# A nanobody against a halobacterial universal stress protein

The starting design was a nanobody that sat with all three CDR loops against a universal stress protein from Halobacteria, covering an acidic helix and the strands beside it.

Target sequence: MYRVVLAIDGVEDRTRRAVSAVADLPEANAEVAVTILNVFEEFDAIDDSGGRVKSSDLFENYETPSSVELAQDLLDQHDIEWTFKREHGDPAEIILNTASDVDADAIVMAPGSRSPVGKVLFGSVTQGVLLDADQPVIVA

Starting design: QVQLQESGGGLVQPGGSLRLSCAASGTIISDHGMGWYRQAPGKERELVASIRPRGITKYAESVEGRFTISRDNVKNTLYLQMNSLKPEDTAMYYCRDRFDKSWGQGTQVTVSS

Predicted complex (target, then binder):
């Protein structure tokens, strides 16, 4: 069994590329199991009035992005087994920890995402994963 | 550790019905693709029915219309309702977590007059 962590964000074009990379793996429908991972980024911000906004206060009402449903549909079309995990925290840390926890053979990601709350994640998440991953990282 | 325990097999006459159960622990069955497989003597284990995390079901042609896979997510239990049973359905039936590739121990179904 080849286990993949598929890290996806709210952008459907990137999600399609990432799933395509998984589907291109040898015998993916028979030999690959995918953990779909969506990370709601942790933040602690100060608004214009000096009030604090914490991502933990928002996470309870955070709805799964349509990109997750797209990934599920595409993996189902390819007959690839999957499970879904939604996490809150630092995206690079969560991706790395999830890969370790599920004994992943690879991490698949398509960089350039932005969080639902507008934080810029481009480059830093991908760099953090690439620098610290024990597994191959496929950047689609 | 995933553990799967089948029950509900037995001896039944042709045309009869059985409901198989698979109690799961160490996994949440609604998060994974699950399936029922069977193995008749001298044959390879074959897929009978599957259910994906979002509820999409699939059946072997030989059982379609007669068997129904379902799950109770509260009890974490997978079911196979088998109706209009035929002698050809005689086999050891296995529950599988398809994501983890885990197997149960099996339950025997015997259909004979």
């Amino acid at each position: 069994m080849y286990r993949v962590v598929l890290a996806i964000d709210g952008v459907e074009d990137r999600t399609r590329r990432a799933v395509s990379a998984v589907a291109d793996l040898p015998e993916a429908n028979a030999e690959v199991a995918v953990t779909i991972l969506n990370v709601f980024e942790e933040f602690d911000a100060i608004d214009d009035s000096g009030g604090r906004v914490k991502s933990s206060d928002l996470f309870e009402n955070y709805e799964t992005p349509s990109s997750v449903e797209l990934a599920q549909d595409l993996l189902d079309q390819h007959d690839i087994e999957w499970t879904f995990k939604r996490e809150h925290g630092d995206p690079a840390e969560i991706i790395l920890n999830t890969a370790s926890d599920v004994d992943a053979d690879a991490i698949v990601m398509a960089p350039g995402s932005r969080s639902p709350v507008g934080k810029v994640l481009f480059g830093s998440v991908t760099q953090g994963v690439l620098l610290d991953a024990d597994q191959p990282v496929i950047v689609a | 550790q995933v553990q799967l325990q089948e029950s509900g097999g037995g001896l039944v006459q042709p045309g009869g019905s059985l409901r198989l159960s698979c109690a799961a622990s160490g996994t949440i069955i609604s998060d994974h693709g699950m399936g029922w497989y069977r193995q008749a003597p001298g044959k390879e284990r074959e897929l009978v029915a599957s259910i994906r995390p979002r509820g999409i079901t699939k059946y072997a042609e030989s059982v379609e219309g007669r068997f129904t896979i379902s799950r109770d997510n509260v009890k974490n239990t997978l079911y196979l309702q088998m109706n209009s049973l035929k002698p050809e359905d005689t086999a050891m039936y296995y529950c599988r977590d398809r994501f983890d590739k885990s197997w149960g121990q099996g339950t025997q179904v015997t259909v004979s007059s």

All structures and binding outcomes here are predictions, with no experimental measurements behind them. Numbering runs sequentially along each chain and follows no antibody scheme.

In CDR2, R52 formed salt bridges with the target's D76, D79 and E81, while R54 paired with its D73. In CDR1, the D31 backbone hydrogen-bonded to target T83. From CDR3, F99 lay against the target's A33, V34, E81, W82 and T83, R98 paired with its E81, and K101 reached its N-terminus.

## The strand around target W82 and the neighbouring helix

Against the target, the G33S+P53Q candidate was predicted to perform better than the starting design. Binder G33 had only grazed target E81, whereas serine hydrogen-bonded to it. Q53 kept the proline's contact with target W82 and added a hydrogen bond to its backbone. Either new bond could explain the gain, which came despite binder R98 losing its packing against E81. This became the working design.

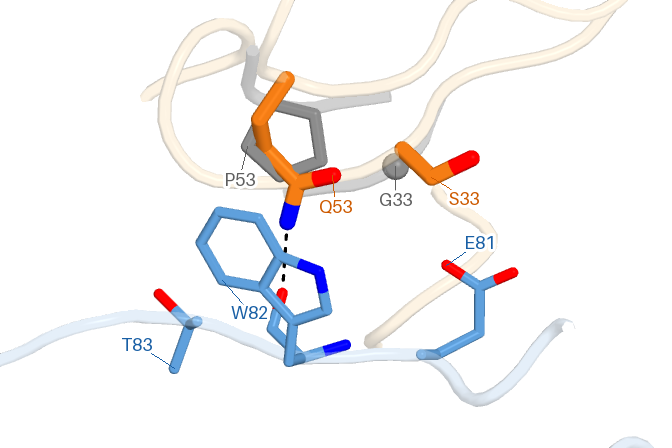
G33S+P53Q beside target E81, W82 and T83, with old side chains gray, new ones orange and target residues blue. Only one of the repeated predictions is pictured each time, with dashes for its possible hydrogen bonds; the text follows the consensus of the predictions, so the two can differ.

With R54G+F99V, predicted binding weakened sharply, and the nanobody could not be placed reliably. Binder R54 had paired with E69 and D73 on the target helix, while F99 covered the strands. Glycine removed the charge and valine shrank the nonpolar surface, so either could have been responsible.

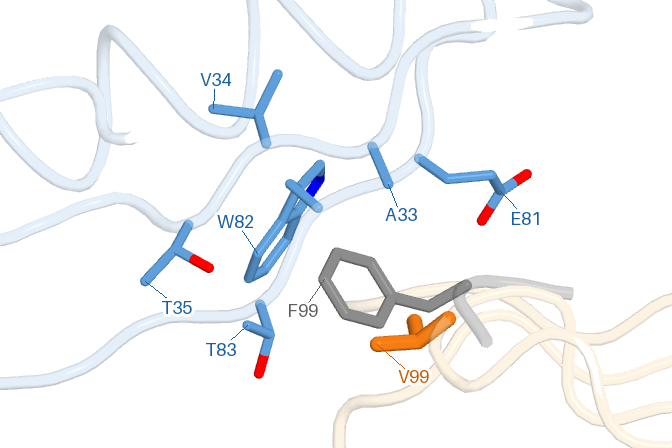
F99V with target A33, V34, T35, E81, W82 and T83.

Relative to the working design, R52Y+R98N made the modelled interaction far weaker, leaving no trustworthy pose. Both binder arginines had paired with target E81, and R52 also with D76 and D79. Neutral replacements presumably left this acidic cluster short of countercharge.

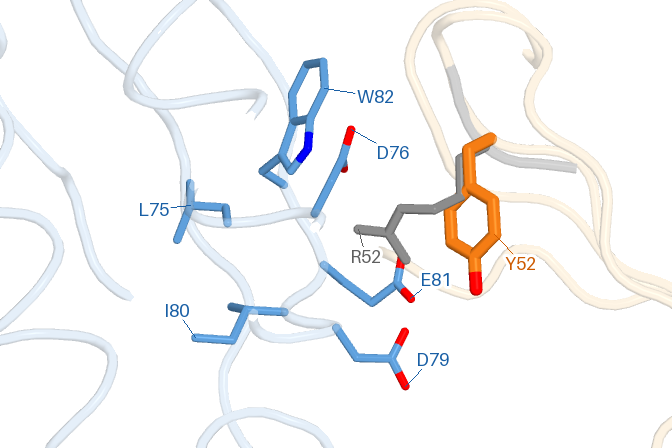
R52Y with target L75, D76, D79, I80, E81 and W82.

The D31S+D100G candidate was computed to perform far worse than the working design, and its placement was uncertain. Binder D31 had held target T83 through the backbone, which serine could also offer, and D100 had only brushed target M1. Those contacts did not explain so large a loss.

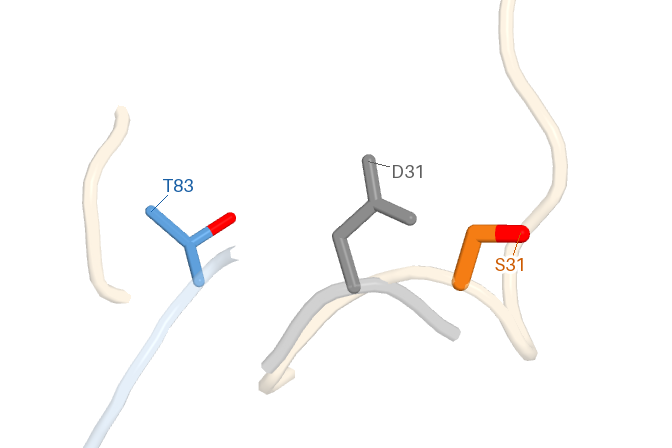
D31S with target T83.

With D31P+R54K, expected binding fell steeply and no convincing complex emerged. Proline restricts the backbone and lacks an amide hydrogen, which may have disturbed the bond to target T83. Lysine kept the charge of binder R54, but not the broad guanidinium group that had engaged target E69 and D73.

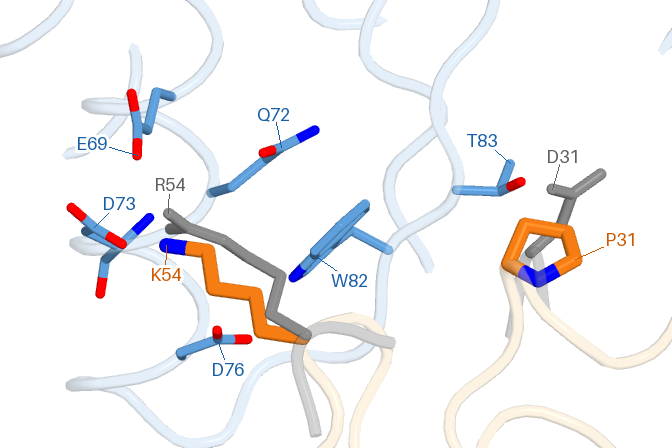
D31P+R54K with target E69, Q72, D73, D76, W82 and T83.

Compared with the working design, S33K+F99N made the predicted interaction much weaker, with no dependable pose. Lysine might seem a natural partner for target E81, but it was perhaps too long for the space where binder S33 had hydrogen-bonded. Asparagine, meanwhile, offered a small polar amide where a ring had covered target A33 and V34.

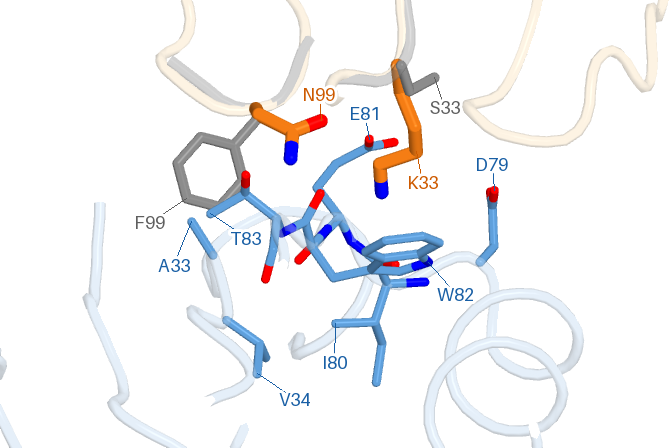
S33K+F99N with target A33, V34 and D79 through T83.

D31G+F99I fared far worse than the working design in the prediction, and its orientation was unresolved. Isoleucine kept binder position 99 hydrophobic, though a branched chain may fit the target strands less well than a flat ring. Glycine could also have loosened the backbone that met target T83.

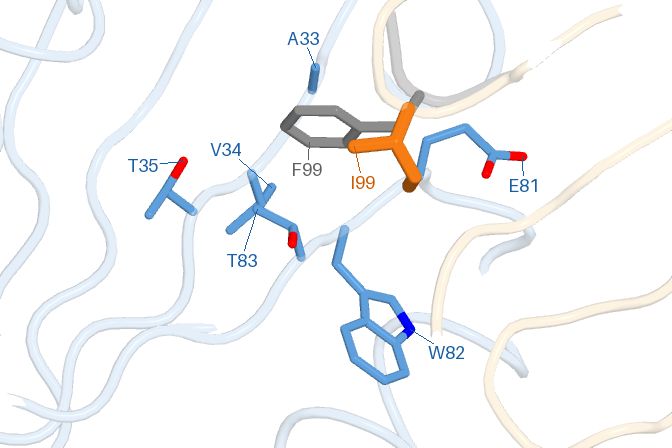
F99I with target A33, V34, T35, E81, W82 and T83.

With R52K+Q53P, predicted binding held about steady. Binder K52 kept the salt bridge to target D76 but lost those to D79 and E81, along with the hydrogen bond to the I80 backbone. Proline still rested on target W82 without bonding to it. A new salt bridge from binder R54 to D76 may have compensated. Neither R52 nor Q53 therefore looked indispensable, but the working design kept both.

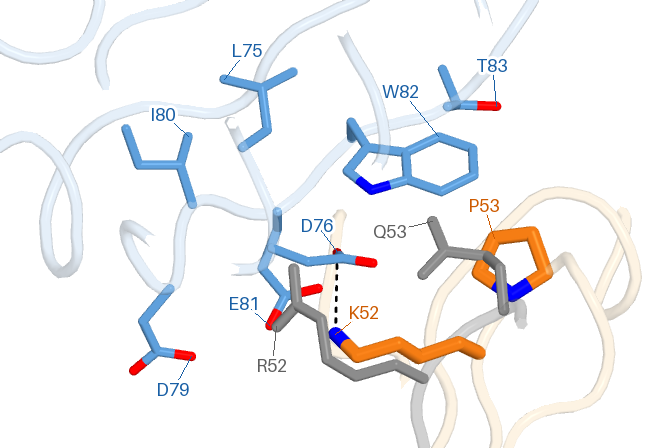
R52K+Q53P with target L75, D76 and D79 through T83.

Set against the working design, R98H+F99W made the computed interaction far weaker and left the pose in doubt. Histidine, shorter and mostly neutral, was unlikely to preserve the arginine's salt bridge to target E81. Tryptophan remained aromatic but may have been too bulky for the phenylalanine's site.

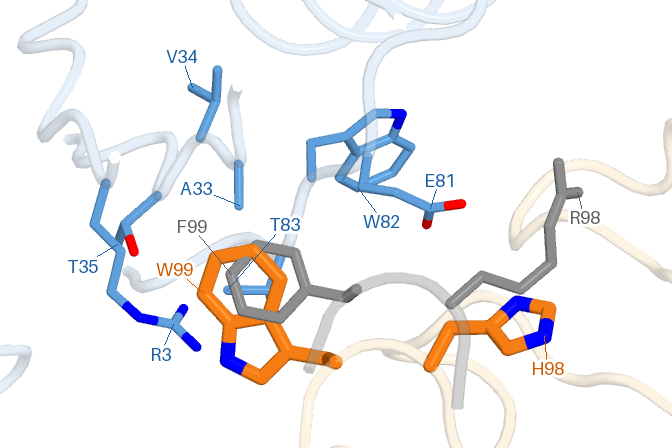
R98H+F99W with target R3, A33, V34, T35, E81, W82 and T83.

The I56V+F99D candidate was predicted to perform much worse than the working design, with no credible placement. Binder I56 had made only glancing contact with target D76. Aspartate at 99 seemed the likelier cause, since it removed the ring and would bring negative charge beside target E81, although the swaps were not tested separately.

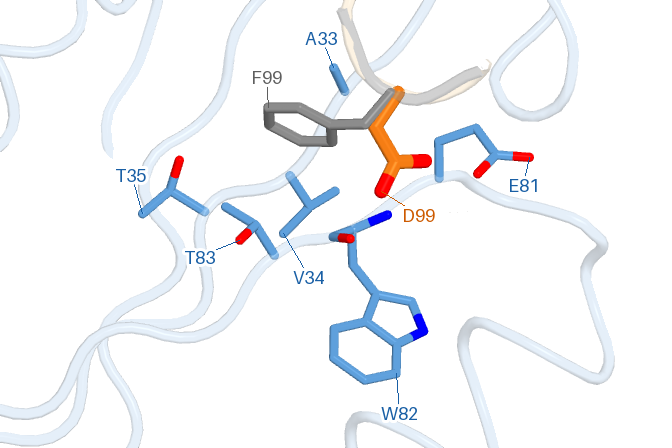
F99D with target A33, V34, T35, E81, W82 and T83.

With H32E+R54G, modelled binding dropped heavily and the complex was poorly defined. Glycine again removed the side chain that bridged to target E69 and D73. Binder H32 had scarcely reached target W82 and T83, but glutamate there added negative charge near an already acidic surface, possibly compounding the loss.

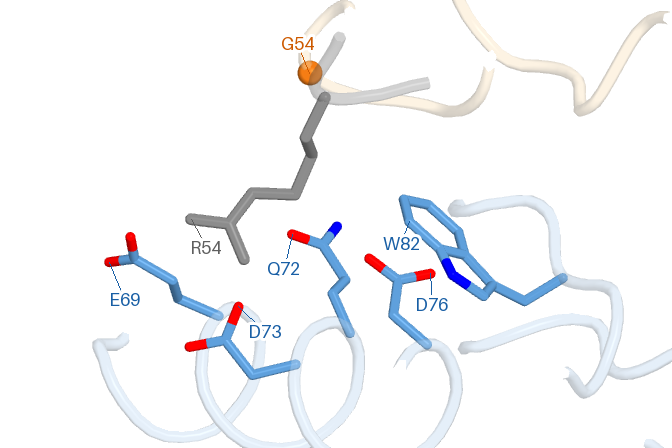
R54G with target E69, Q72, D73, D76 and W82.

Relative to the working design, D31P+D100W made the expected interaction far weaker, again without a reliable pose. Proline may have distorted the binder backbone facing target T83, while tryptophan added bulk where D100 had merely skimmed target M1. The contacts could not distinguish these possibilities.

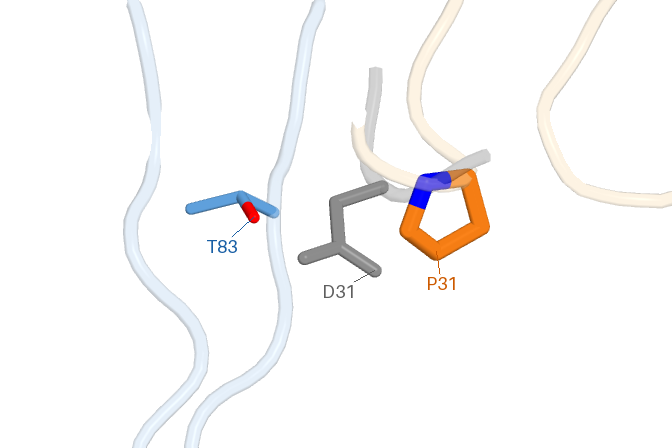
D31P with target T83.

## The target's N-terminus and the central contacts

Against the target, I29L+K101E was predicted to perform better than the working design. Binder K101 had leaned on target M1 and hydrogen-bonded to the A30 backbone. Glutamate stayed against M1, bonded to that residue's backbone instead, and formed a salt bridge with target R3. Elsewhere, binder K58 gained a salt bridge to target D79, binder R52 settled against that same aspartate, and the F99 backbone bonded to R3.

Binder position 29 made no lasting contact before or after, so the charge reversal was the more plausible explanation: even this acidic target offered a local positive charge. Both swaps were carried forward.

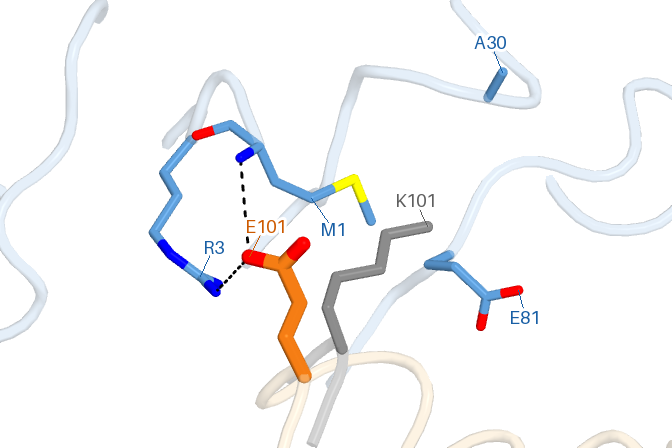
K101E with target M1, R3, A30 and E81.

With R54Y+E101N, predicted binding fell far below that of the new working design, and no pose could be trusted. Binder R54 had bonded to the target's E69 backbone, lain along Q72 and W82, and paired with D73. Tyrosine could not supply that salt bridge, nor could asparagine supply the one to target R3.

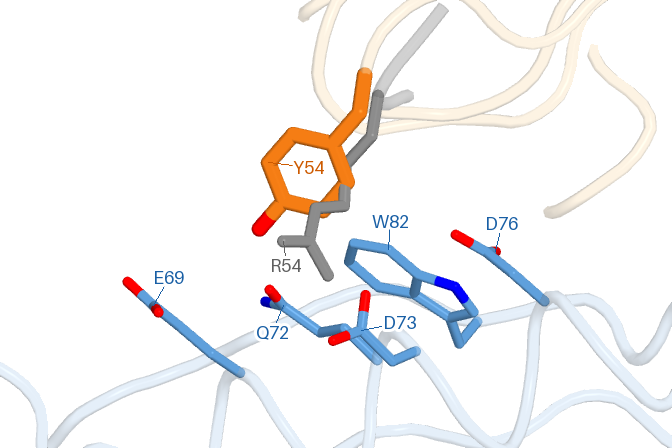
R54Y with target E69, Q72, D73, D76 and W82.

Compared with the working design, D31G+F99M made the modelled interaction much weaker, leaving the placement unsettled. Both new residues could in principle have kept the backbone bonds to target T83 and R3. The loss may instead have reflected greater flexibility, from glycine in CDR1 or from methionine replacing a rigid ring.

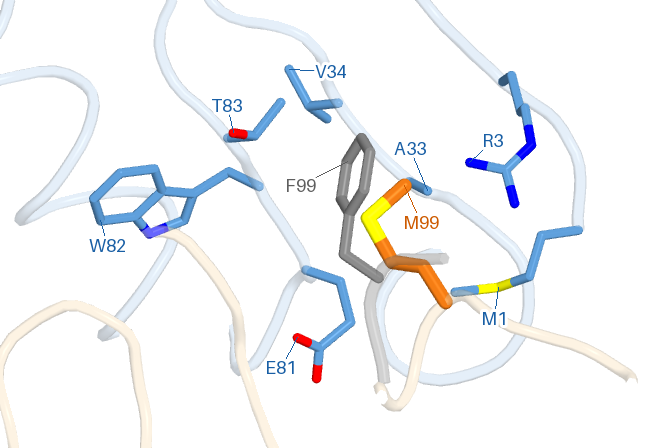
F99M with target M1, R3, A33, V34, E81, W82 and T83.

The D31Y+R54T candidate was computed to perform far worse than the working design, though here the contacts could be read. Binder Y31 retained the backbone bond to target T83. T54 hydrogen-bonded to target D76 but lost the arginine's contacts with E69, Q72, D73 and W82. That suggested, without proving, that position 54 needed reach and charge.

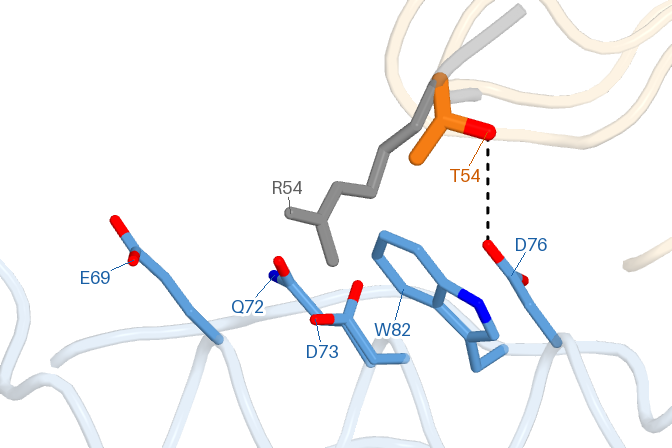
R54T with target E69, Q72, D73, D76 and W82.

## Beside the contact residues of CDR1 and CDR2

With M34Y+T57I, predicted binding improved, and both swaps entered the working design. Neither binder position touched the target consistently before or after, so direct contacts did not explain the gain. One or both may have steadied the neighbouring residues that did bind.

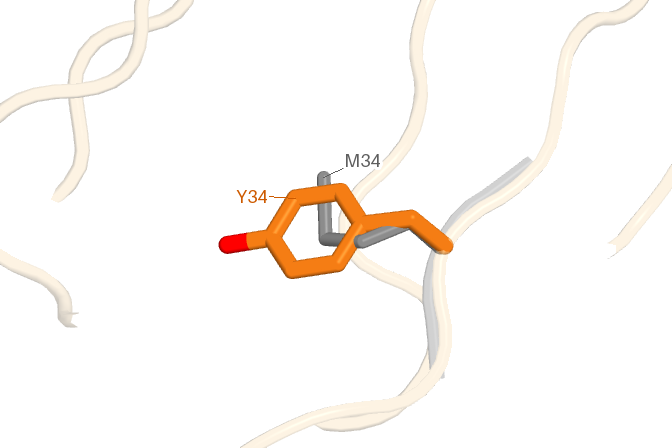
M34Y in the binder, with no target residue close enough to be drawn.

## The interface as a whole

The best design overall carried I29L+G33S+M34Y+P53Q+T57I+K101E. It was predicted to bind far better than the start, with a confidently modelled interface.

Final design: QVQLQESGGGLVQPGGSLRLSCAASGTILSDHSYGWYRQAPGKERELVASIRQRGIIKYAESVEGRFTISRDNVKNTLYLQMNSLKPEDTAMYYCRDRFDESWGQGTQVTVSS

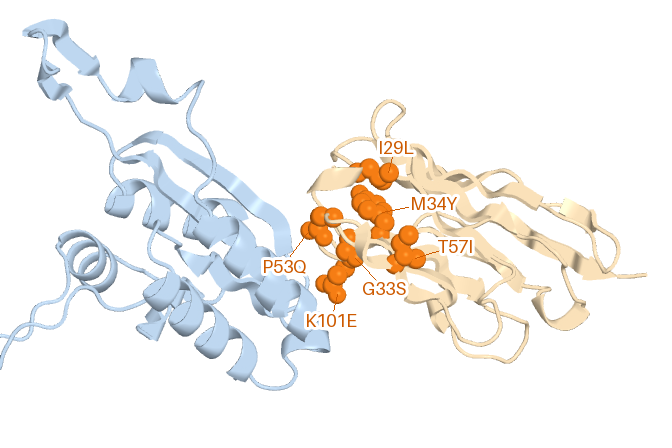
The final complex, with the target pale blue, the binder pale orange and side chains that differ from the start as orange spheres.

The predictions favored a binder that met the target's acidic patch with long, positive side chains: arginine at 52, 54 and 98, supported by K58. Lysine was tolerated at 52 alongside Q53P, whereas no candidate replacing R54 held up. Along the target strands they favored phenylalanine at binder position 99, with S33 and Q53 supplying hydrogen bonds and D31 retained, even though its contact was through the backbone. Near target R3 they favored the opposite charge, glutamate at binder position 101.

The changes to avoid were neutralizing the interface arginines and replacing F99 or D31, all of which accompanied large predicted losses. Because swaps always came in pairs, these preferences remained inferences, best supported at binder F99 and R54, where extensive contacts and repeated outcomes agreed.